# Fitting a minibinder to an Rrf2 family regulator

The surface covered by this binder belongs to an Rrf2 family transcriptional regulator from Planctomycetota. It spans two helices and the neighboring strands and loops, with small hydrophobic side chains set among glutamines and arginines. The binder was a helical miniprotein of 70 residues. All structures and outcomes here are computed predictions, with no binding measurements behind them.

Target sequence: MLVSARVHYASIALAELARCQSNVAPVAVREITAKHDIPGPFLVQILQALRSAGWVQSIRGSQGGYRLIADPAELTLLEIADAIGCAETSCGKENGPDQKTLLERELQGTWDRASDAWRRVLGGITLAEIVERASADDGTMFYI

Starting binder: SPSPILEKYEEEVADIMDDLKQFMTKKQFKEFKKEFKAAKDSGAFDGFEDMDEILKKMLAIMEAVMARNN

Folding the sequences together gives this model.
């Protein structure tokens, strides 16, 4: 999988909050877990990370839940991946230019080009675009 | 009993409490709060450095409570 489960479900949670943005009531954690079949403890960890990123607000109480603070038209999938996922690679760490073999430099250059392409694609896609396309594909009526 | 790390993340802990409550029965959540308080009073959170460590411990307490009651 090109993105971690953490980034994947964080994107789903943000998309769900964006879809419900016009609602008066905040979205309960249980609504997200039930709709998208996400383990409760996993979603709780994700929501804490999203709150730390400043993208969601928690509302306490019996009618509480979460609201989106971020503008879905300005939040890119790249920003989500960078903030929620670790951008570390499983390839070896760089120790300095003089400690790399020629083969290692060539492979790293290839990995860097792949990473740049991946970042370019995700940086061009907003949360709002995902929500809009999912609504159109599902046959859901557009907002007016 | 003051825990500096729990004081620092007091609002996050409260938010997490409300979240976890949704996955427990009333009886389970009452027991979870007792276990969390006991862990706090015993110093189990002392030496933690960030919210991730706090959350991991809270989830472990919840798992133990749910295993005992189901």

In the starting model, the binder's helix 1 ran from the target's Arg51, Ser58 and Arg60, past Val44 and Tyr66, to Val29 and Thr33. The binder's helix 3 lay against the target helix carrying Pro41, Gln45 and Gln48. A script chose the mutations, and each trial was built on and compared with the current lead, the best design up to that point.

## Helix 1, from the arginines to the valines

Trial 1 made the mutation D15Y, which was predicted to be beneficial. The binder's Asp15 had formed salt bridges with the target's Arg51 and Arg60 and a hydrogen bond to Ser58. Tyr15 gave these up and rested against all three residues, while the target's Arg60 traded a salt bridge with the binder's Glu11 for one with Asp18. An aromatic ring offers arginines a broad face to lie along, which may have repaid the lost charge. This variant became the current lead.

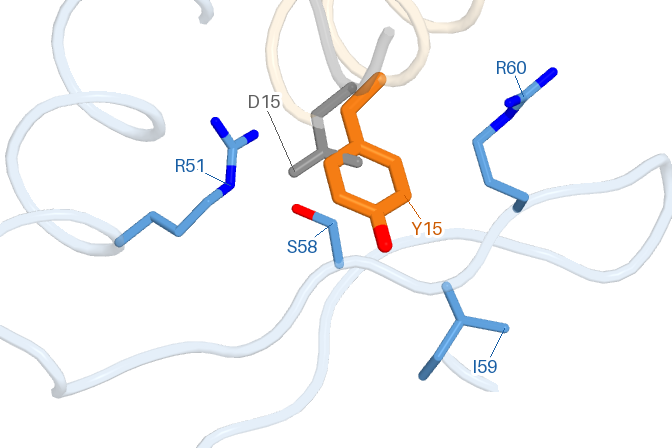
D15Y beside the target's Arg51, Ser58 and Arg60, with the old side chain in gray, the new one in orange and target residues in blue. Throughout, dashed lines are the polar contacts of just the one model drawn; some don't hold up in repeat predictions, and the text doesn't count them.

Trial 2 combined D19H with F23G and was predicted to be strongly deleterious. The binder's Asp19 had touched the target's Val29 and Val44 and hydrogen-bonded to Tyr66, while Phe23 had covered the target's Val29, Arg30, Thr33 and Gly40. The variant could not be placed reliably on the target. Glycine removes a whole side chain and histidine replaces a compact acid with a ring, so either could have been responsible.

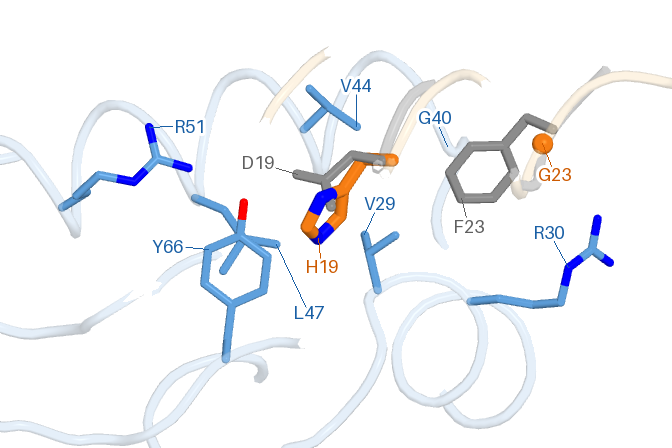
D19H and F23G, overlaid on the earlier design's pose, near the target's Val29, Gly40, Val44 and Tyr66.

## Helices 1 and 3 across the target's helical face

In trial 3, L55Q on helix 3 came out as strongly deleterious in the prediction. The binder's Leu55 had leaned on the target's Gln45 and Gln48. Gln55 still reached both, but the binder's Met51 lost touch with Gln48. That small shift hardly explains so large a drop. Possibly leucine suited the carbon stems of those glutamines better than an amide that needed hydrogen-bond partners.

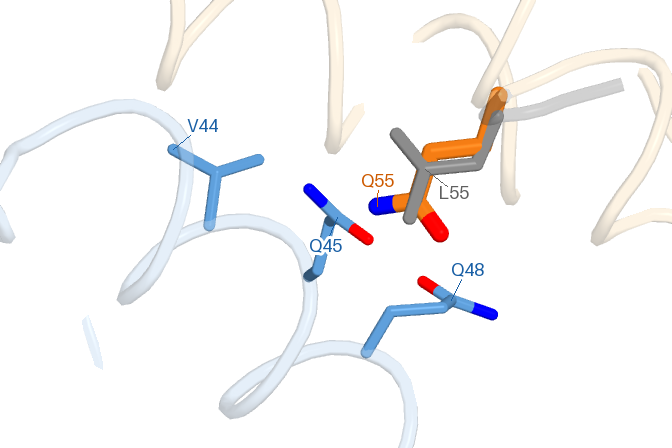
L55Q next to the target's Val44, Gln45 and Gln48.

Y15E and F23Y came together in trial 4, and the pair was predicted to be highly deleterious. In the current lead, Tyr15 lay against the target's Arg51, Ser58 and Arg60, and Phe23 covered the patch around the target's Val29. No dependable arrangement emerged for the variant. Losing one ring or adding a hydroxyl to the other could have hurt, but the effects could not be separated.

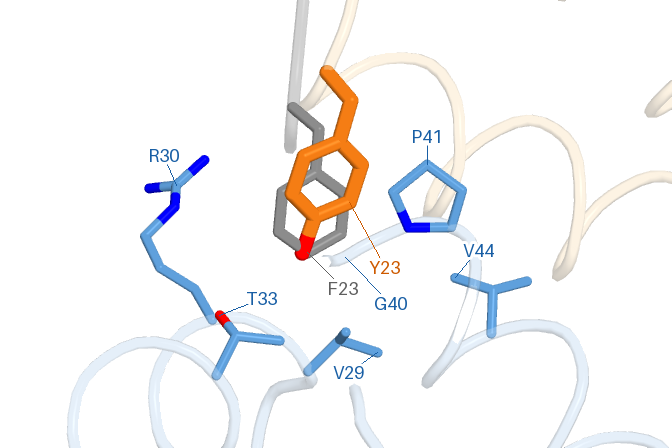
F23Y among the target's Val29, Arg30, Thr33 and Gly40.

Trial 5 tested Q22Y on helix 1, with a deleterious predicted effect. The binder's Gln22 had touched the target's Val29 and Arg30 and hydrogen-bonded with Arg30, including to its backbone. Tyr22 merely rested against Arg30, and the binder's Phe23 lost its own contact with that arginine. The ring was apparently a poor substitute for a slender polar side chain.

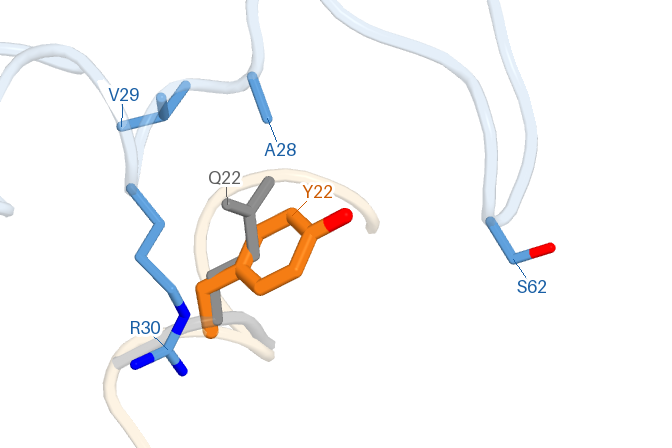
Q22Y beside the target's Ala28, Val29 and Arg30.

For L59D, in trial 6, the prediction was strongly deleterious. The binder's Leu59, on helix 3, had sat against the target's Pro41 and Gln45, and with aspartate there the binder's position became uncertain. A likely reason is the cost of stripping water from a charge to press it against a nonpolar proline ring.

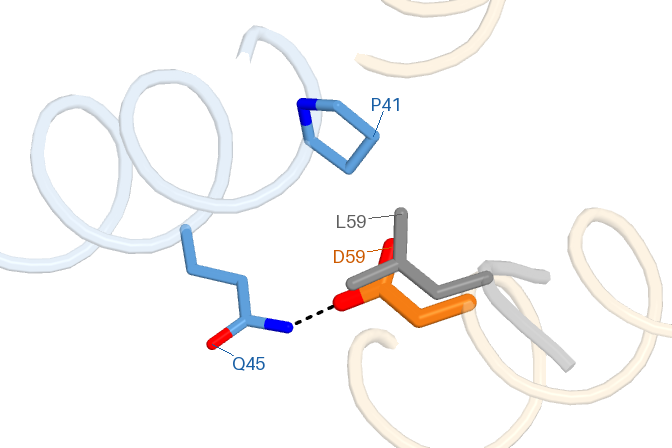
L59D with the target's Pro41 and Gln45.

## The middle of helix 1 and the arginine edge

Trial 7 introduced I16H, which was predicted to be deleterious. The binder's Ile16 had made a hydrophobic contact with the target's Val44, whereas His16 touched and hydrogen-bonded to Gln48. Elsewhere, the binder's Glu12 and Tyr15 gained contacts with the target's Arg51 and Ile59, but Asp18 no longer lay against the target's Arg60, nor Asp19 against Val44. The new hydrogen bond seemingly did not compensate for leaving Val44 less covered.

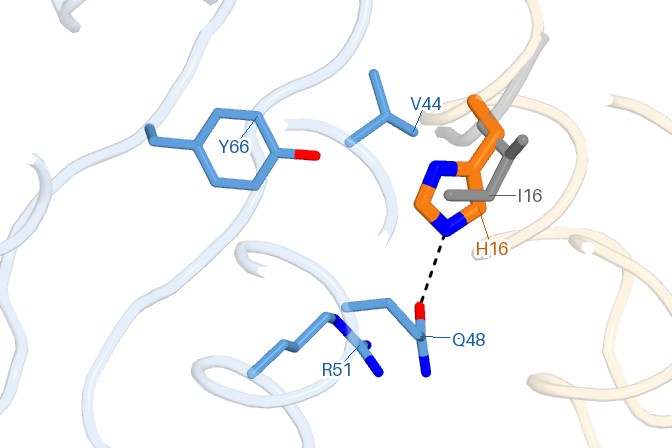
I16H near the target's Val44, Gln48 and Arg51.

The mutations of trial 8, I16Y and D18Q, were together predicted to be severely deleterious. They replaced the binder's isoleucine at the target's Val44 and the acid that paired with the target's Arg60. The modelled complex was too uncertain to show new contacts. Crowding by the tyrosine and loss of the charge pair were both plausible causes.

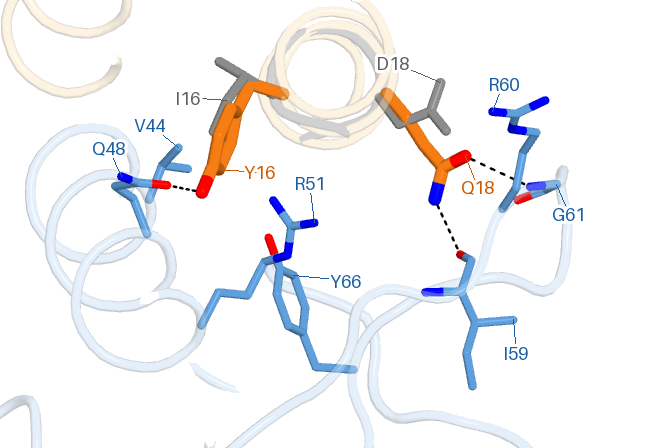
I16Y and D18Q with the target's Val44, Gln48, Arg51 and Arg60.

Trial 9 paired E12R with A14I, and the computed effect was strongly deleterious. The binder's Glu12 had only grazed the target's Gln48 and Arg51, but Arg12 put a positive charge right against Arg51. Ile14 touched the target's Arg60, as alanine had. The binder's Tyr15 exchanged the target's Arg51 for Ile59, while Ile16 and Asp18 lost close packing with the target's Val44 and Arg60, respectively. Charge repulsion was the natural suspect, though the isoleucine could have contributed.

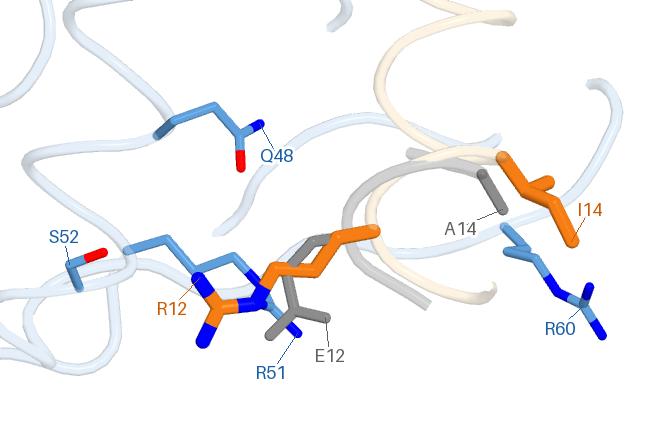
E12R and A14I beside the target's Gln48, Arg51 and Arg60.

In trial 10, Y15D with K21S was predicted to be roughly neutral. The binder's Asp15 and Glu11 recovered their salt bridges to the target's arginines, while Asp18 lost its own, and Ile16 and Gln22 lost packing with the target's Val44 and Arg30. Binder position 21 made no lasting contact as either lysine or serine. The contacts did not explain why undoing D15Y cost so little here. The current lead kept Tyr15 and Lys21.

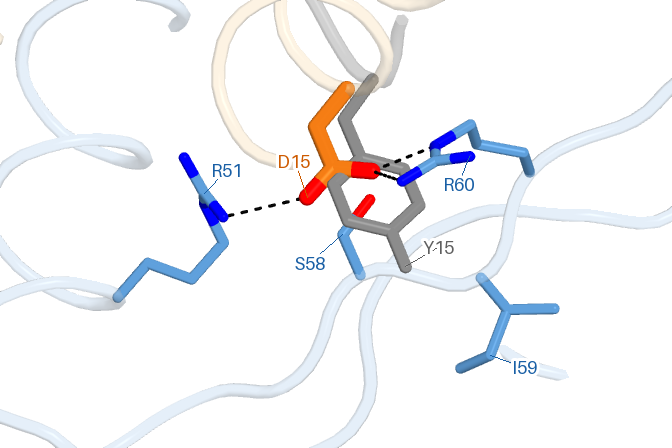
Y15D beside the target's Arg51, Ser58 and Arg60.

## Around the target's Val29 and Pro41

Trial 11 brought in D18Y and Q22V, a combination predicted to be strongly deleterious. The binder's Asp18 had paired with the target's Arg60, and Gln22 had hydrogen-bonded to the backbone of the target's Arg30. Tyrosine lacks the charge for the first job and valine the polar tip for the second. Either loss may have mattered, but the variant gave no trustworthy placement to inspect.

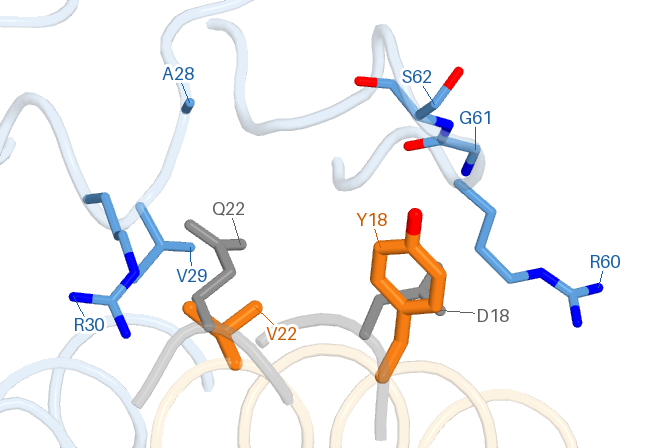
D18Y and Q22V with the target's Val29, Arg30, Arg60 and Gly61.

Trial 12 joined F23L on helix 1 with M62F on helix 3, and was predicted to be beneficial. The binder's Leu23 kept phenylalanine's contacts with the target's Val29, Thr33 and Gly40, but not Arg30. Phe62 settled against the target's Pro41, which methionine had only brushed.

Nearby, the binder's Leu59 reached the target's Val44, and Gln22 touched the target's Ala28 and hydrogen-bonded to the backbone of Gly64 in place of Arg30. The binder's Ala14 and Met51 eased away from the target's Arg60 and Gln48. Aromatic rings often pair well with proline, and the smaller leucine may have let the helices settle, but neither mutation was tested alone. Both joined Tyr15 in the new current lead.

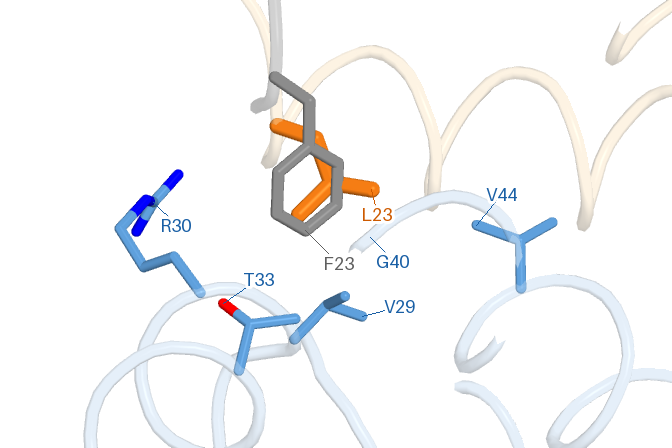
F23L among the target's Val29, Arg30, Thr33 and Gly40.

A14D and L59M, in trial 13, had a deleterious predicted effect. The binder's Ala14 had been in faint contact with the target's Arg60, and Asp14 found no steady partner despite its opposite charge. Met59 touched the target's Pro41, Val44 and Gln45, just as leucine had. The contacts left the result largely unexplained, although aspartate's weak helix preference or methionine's flexibility might have played a part.

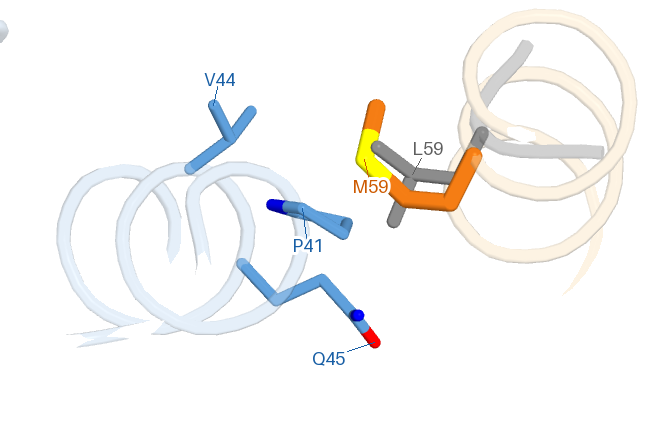
L59M against the target's Pro41, Val44 and Gln45.

Trial 14, Q22E, was predicted to be about neutral. The binder's Gln22 had touched the target's Ala28 and Val29 and hydrogen-bonded to the backbones of Val29 and Gly64. Glu22 retained only the contact with Val29, which suggested that those hydrogen bonds were dispensable when the side chain kept its shape. The current lead stayed unchanged.

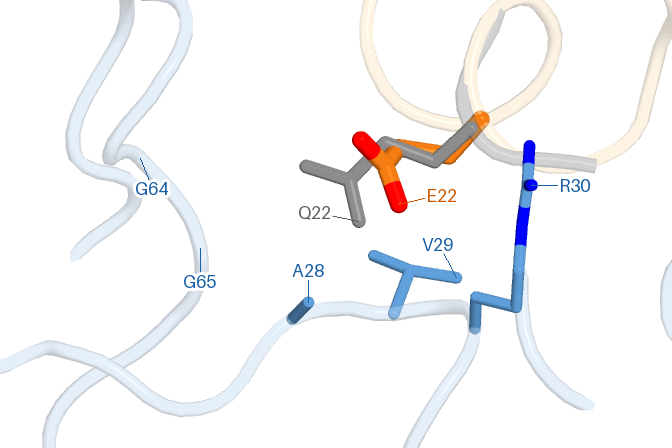
Q22E near the target's Ala28, Val29 and Gly64.

## From the target's Arg60 to Val44

With A14V, trial 15 gave an essentially neutral prediction. The binder's Val14 made fuller contact with the target's Arg60 than alanine had, and no other contacts changed. A little extra packing on a loop arginine appeared to be worth little, and Ala14 was retained.

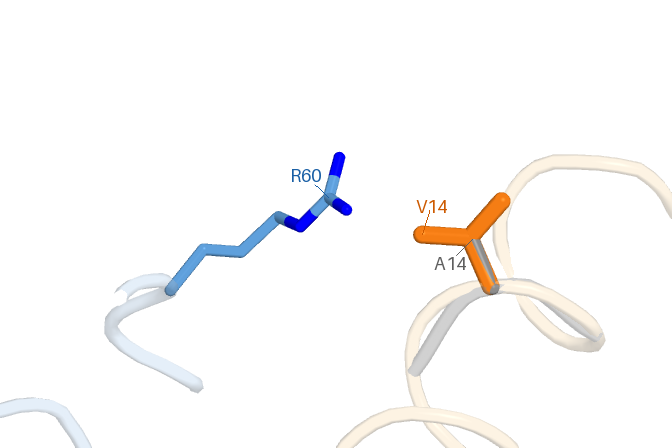
A14V beside the target's Arg60.

Trial 16 combined I16Q and D19F, which were predicted to be strongly deleterious. Both original binder residues had touched the target's Val44. Asp19 had also contacted the target's Val29, hydrogen-bonded to Tyr66 and, in this lead, formed a salt bridge with Arg51. The variant had no well-defined position on the target. Putting a polar group where a hydrophobic one had been, and the reverse, probably mismatched this surface.

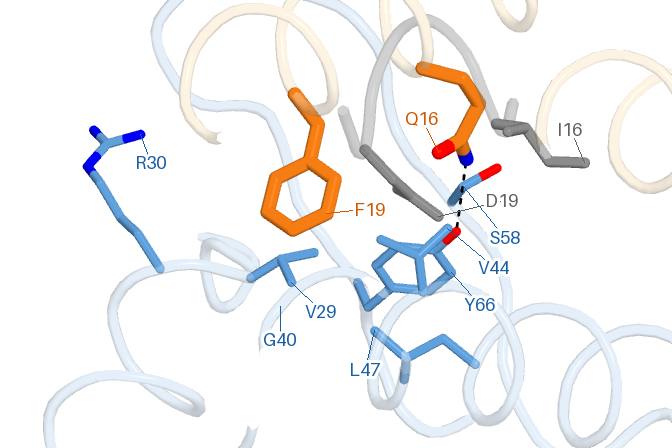
I16Q and D19F with the target's Val29, Val44 and Tyr66.

In trial 17, the prediction for Y15F with L59S was highly deleterious. The binder's Phe15 kept tyrosine's contacts with the target's Arg51, Ser58 and Arg60, but Ser59 lost the target's Val44 and scarcely reached Pro41 and Gln45. The binder's Glu12 and Asp19 also lost their salt bridges to Arg51, and Gln22 came off the target's Val29. The small, polar serine looked the likelier cause, though the missing tyrosine hydroxyl could not be excluded.

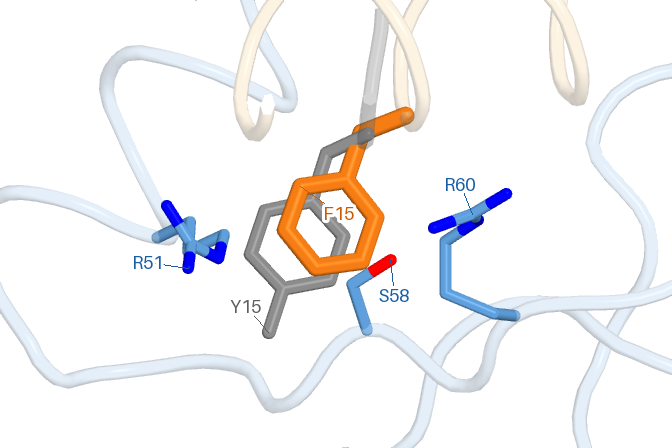
Y15F against the target's Arg51, Ser58 and Arg60.

Trial 18 tried Y15D with L59I and was predicted to be close to neutral. The binder's Ile59 preserved leucine's contacts with the target's Pro41, Val44 and Gln45. In place of the ring, Asp15 paired with the target's Arg51 and Arg60 and hydrogen-bonded to Ser58. The binder's Glu11 bonded to Arg60 again, while Glu12 and Asp18 lost their salt bridges. The arginines seemed simply to have changed partners, and neither mutation was carried forward.

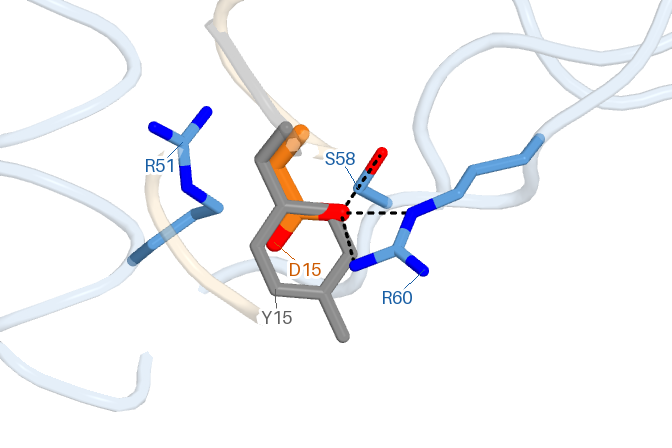
Y15D with the target's Arg51, Ser58 and Arg60.

## The interface as a whole

The best design overall came from trial 12 and carried D15Y, F23L and M62F. It was predicted to be far better than the starting binder, and its interface was modelled with confidence.

Final binder: SPSPILEKYEEEVAYIMDDLKQLMTKKQFKEFKKEFKAAKDSGAFDGFEDMDEILKKMLAIFEAVMARNN

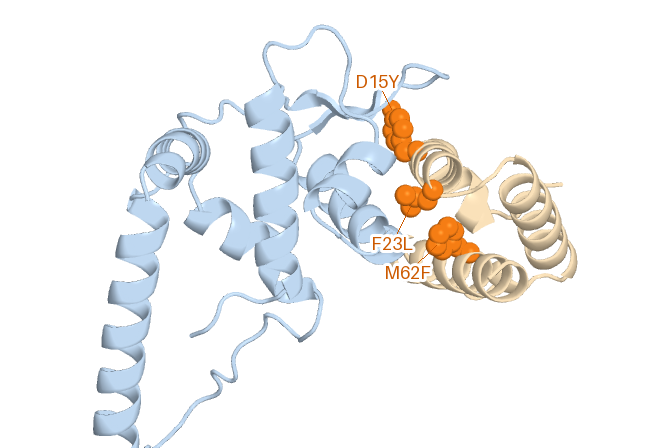
The whole final complex, with the target in pale blue, the binder in pale orange and the side chains from D15Y, F23L and M62F as orange spheres.

On the binder's helix 3, the predictions favored hydrophobic side chains: Leu55 against the target's Gln45 and Gln48, and leucine or isoleucine at position 59 against the target's Pro41, Val44 and Gln45. Phe62 on the target's Pro41 was favored jointly with Leu23 by the target's Val29. Every variant with a polar or charged residue at binder position 55 or 59 fared far worse.

On helix 1, they favored Ile16 over the target's Val44, Asp18 beside the target's Arg60, and Asp19 by the target's Tyr66 and Arg51, although the two aspartates were only ever changed alongside other residues. Binder position 22 suited glutamine or glutamate. Position 15 did best with tyrosine across the target's arginines, with aspartate comparable in two paired trials, and position 14 accepted alanine or valine.

The predictions argued against rings at binder positions 16, 18, 19 and 22, glycine at 23, and a positive charge at 12 facing the target's Arg51, though much of that evidence came from paired mutations. Overall, they favored a binder that covered the target's proline and valines with well-fitted side chains and met its arginines with acids and an aromatic ring.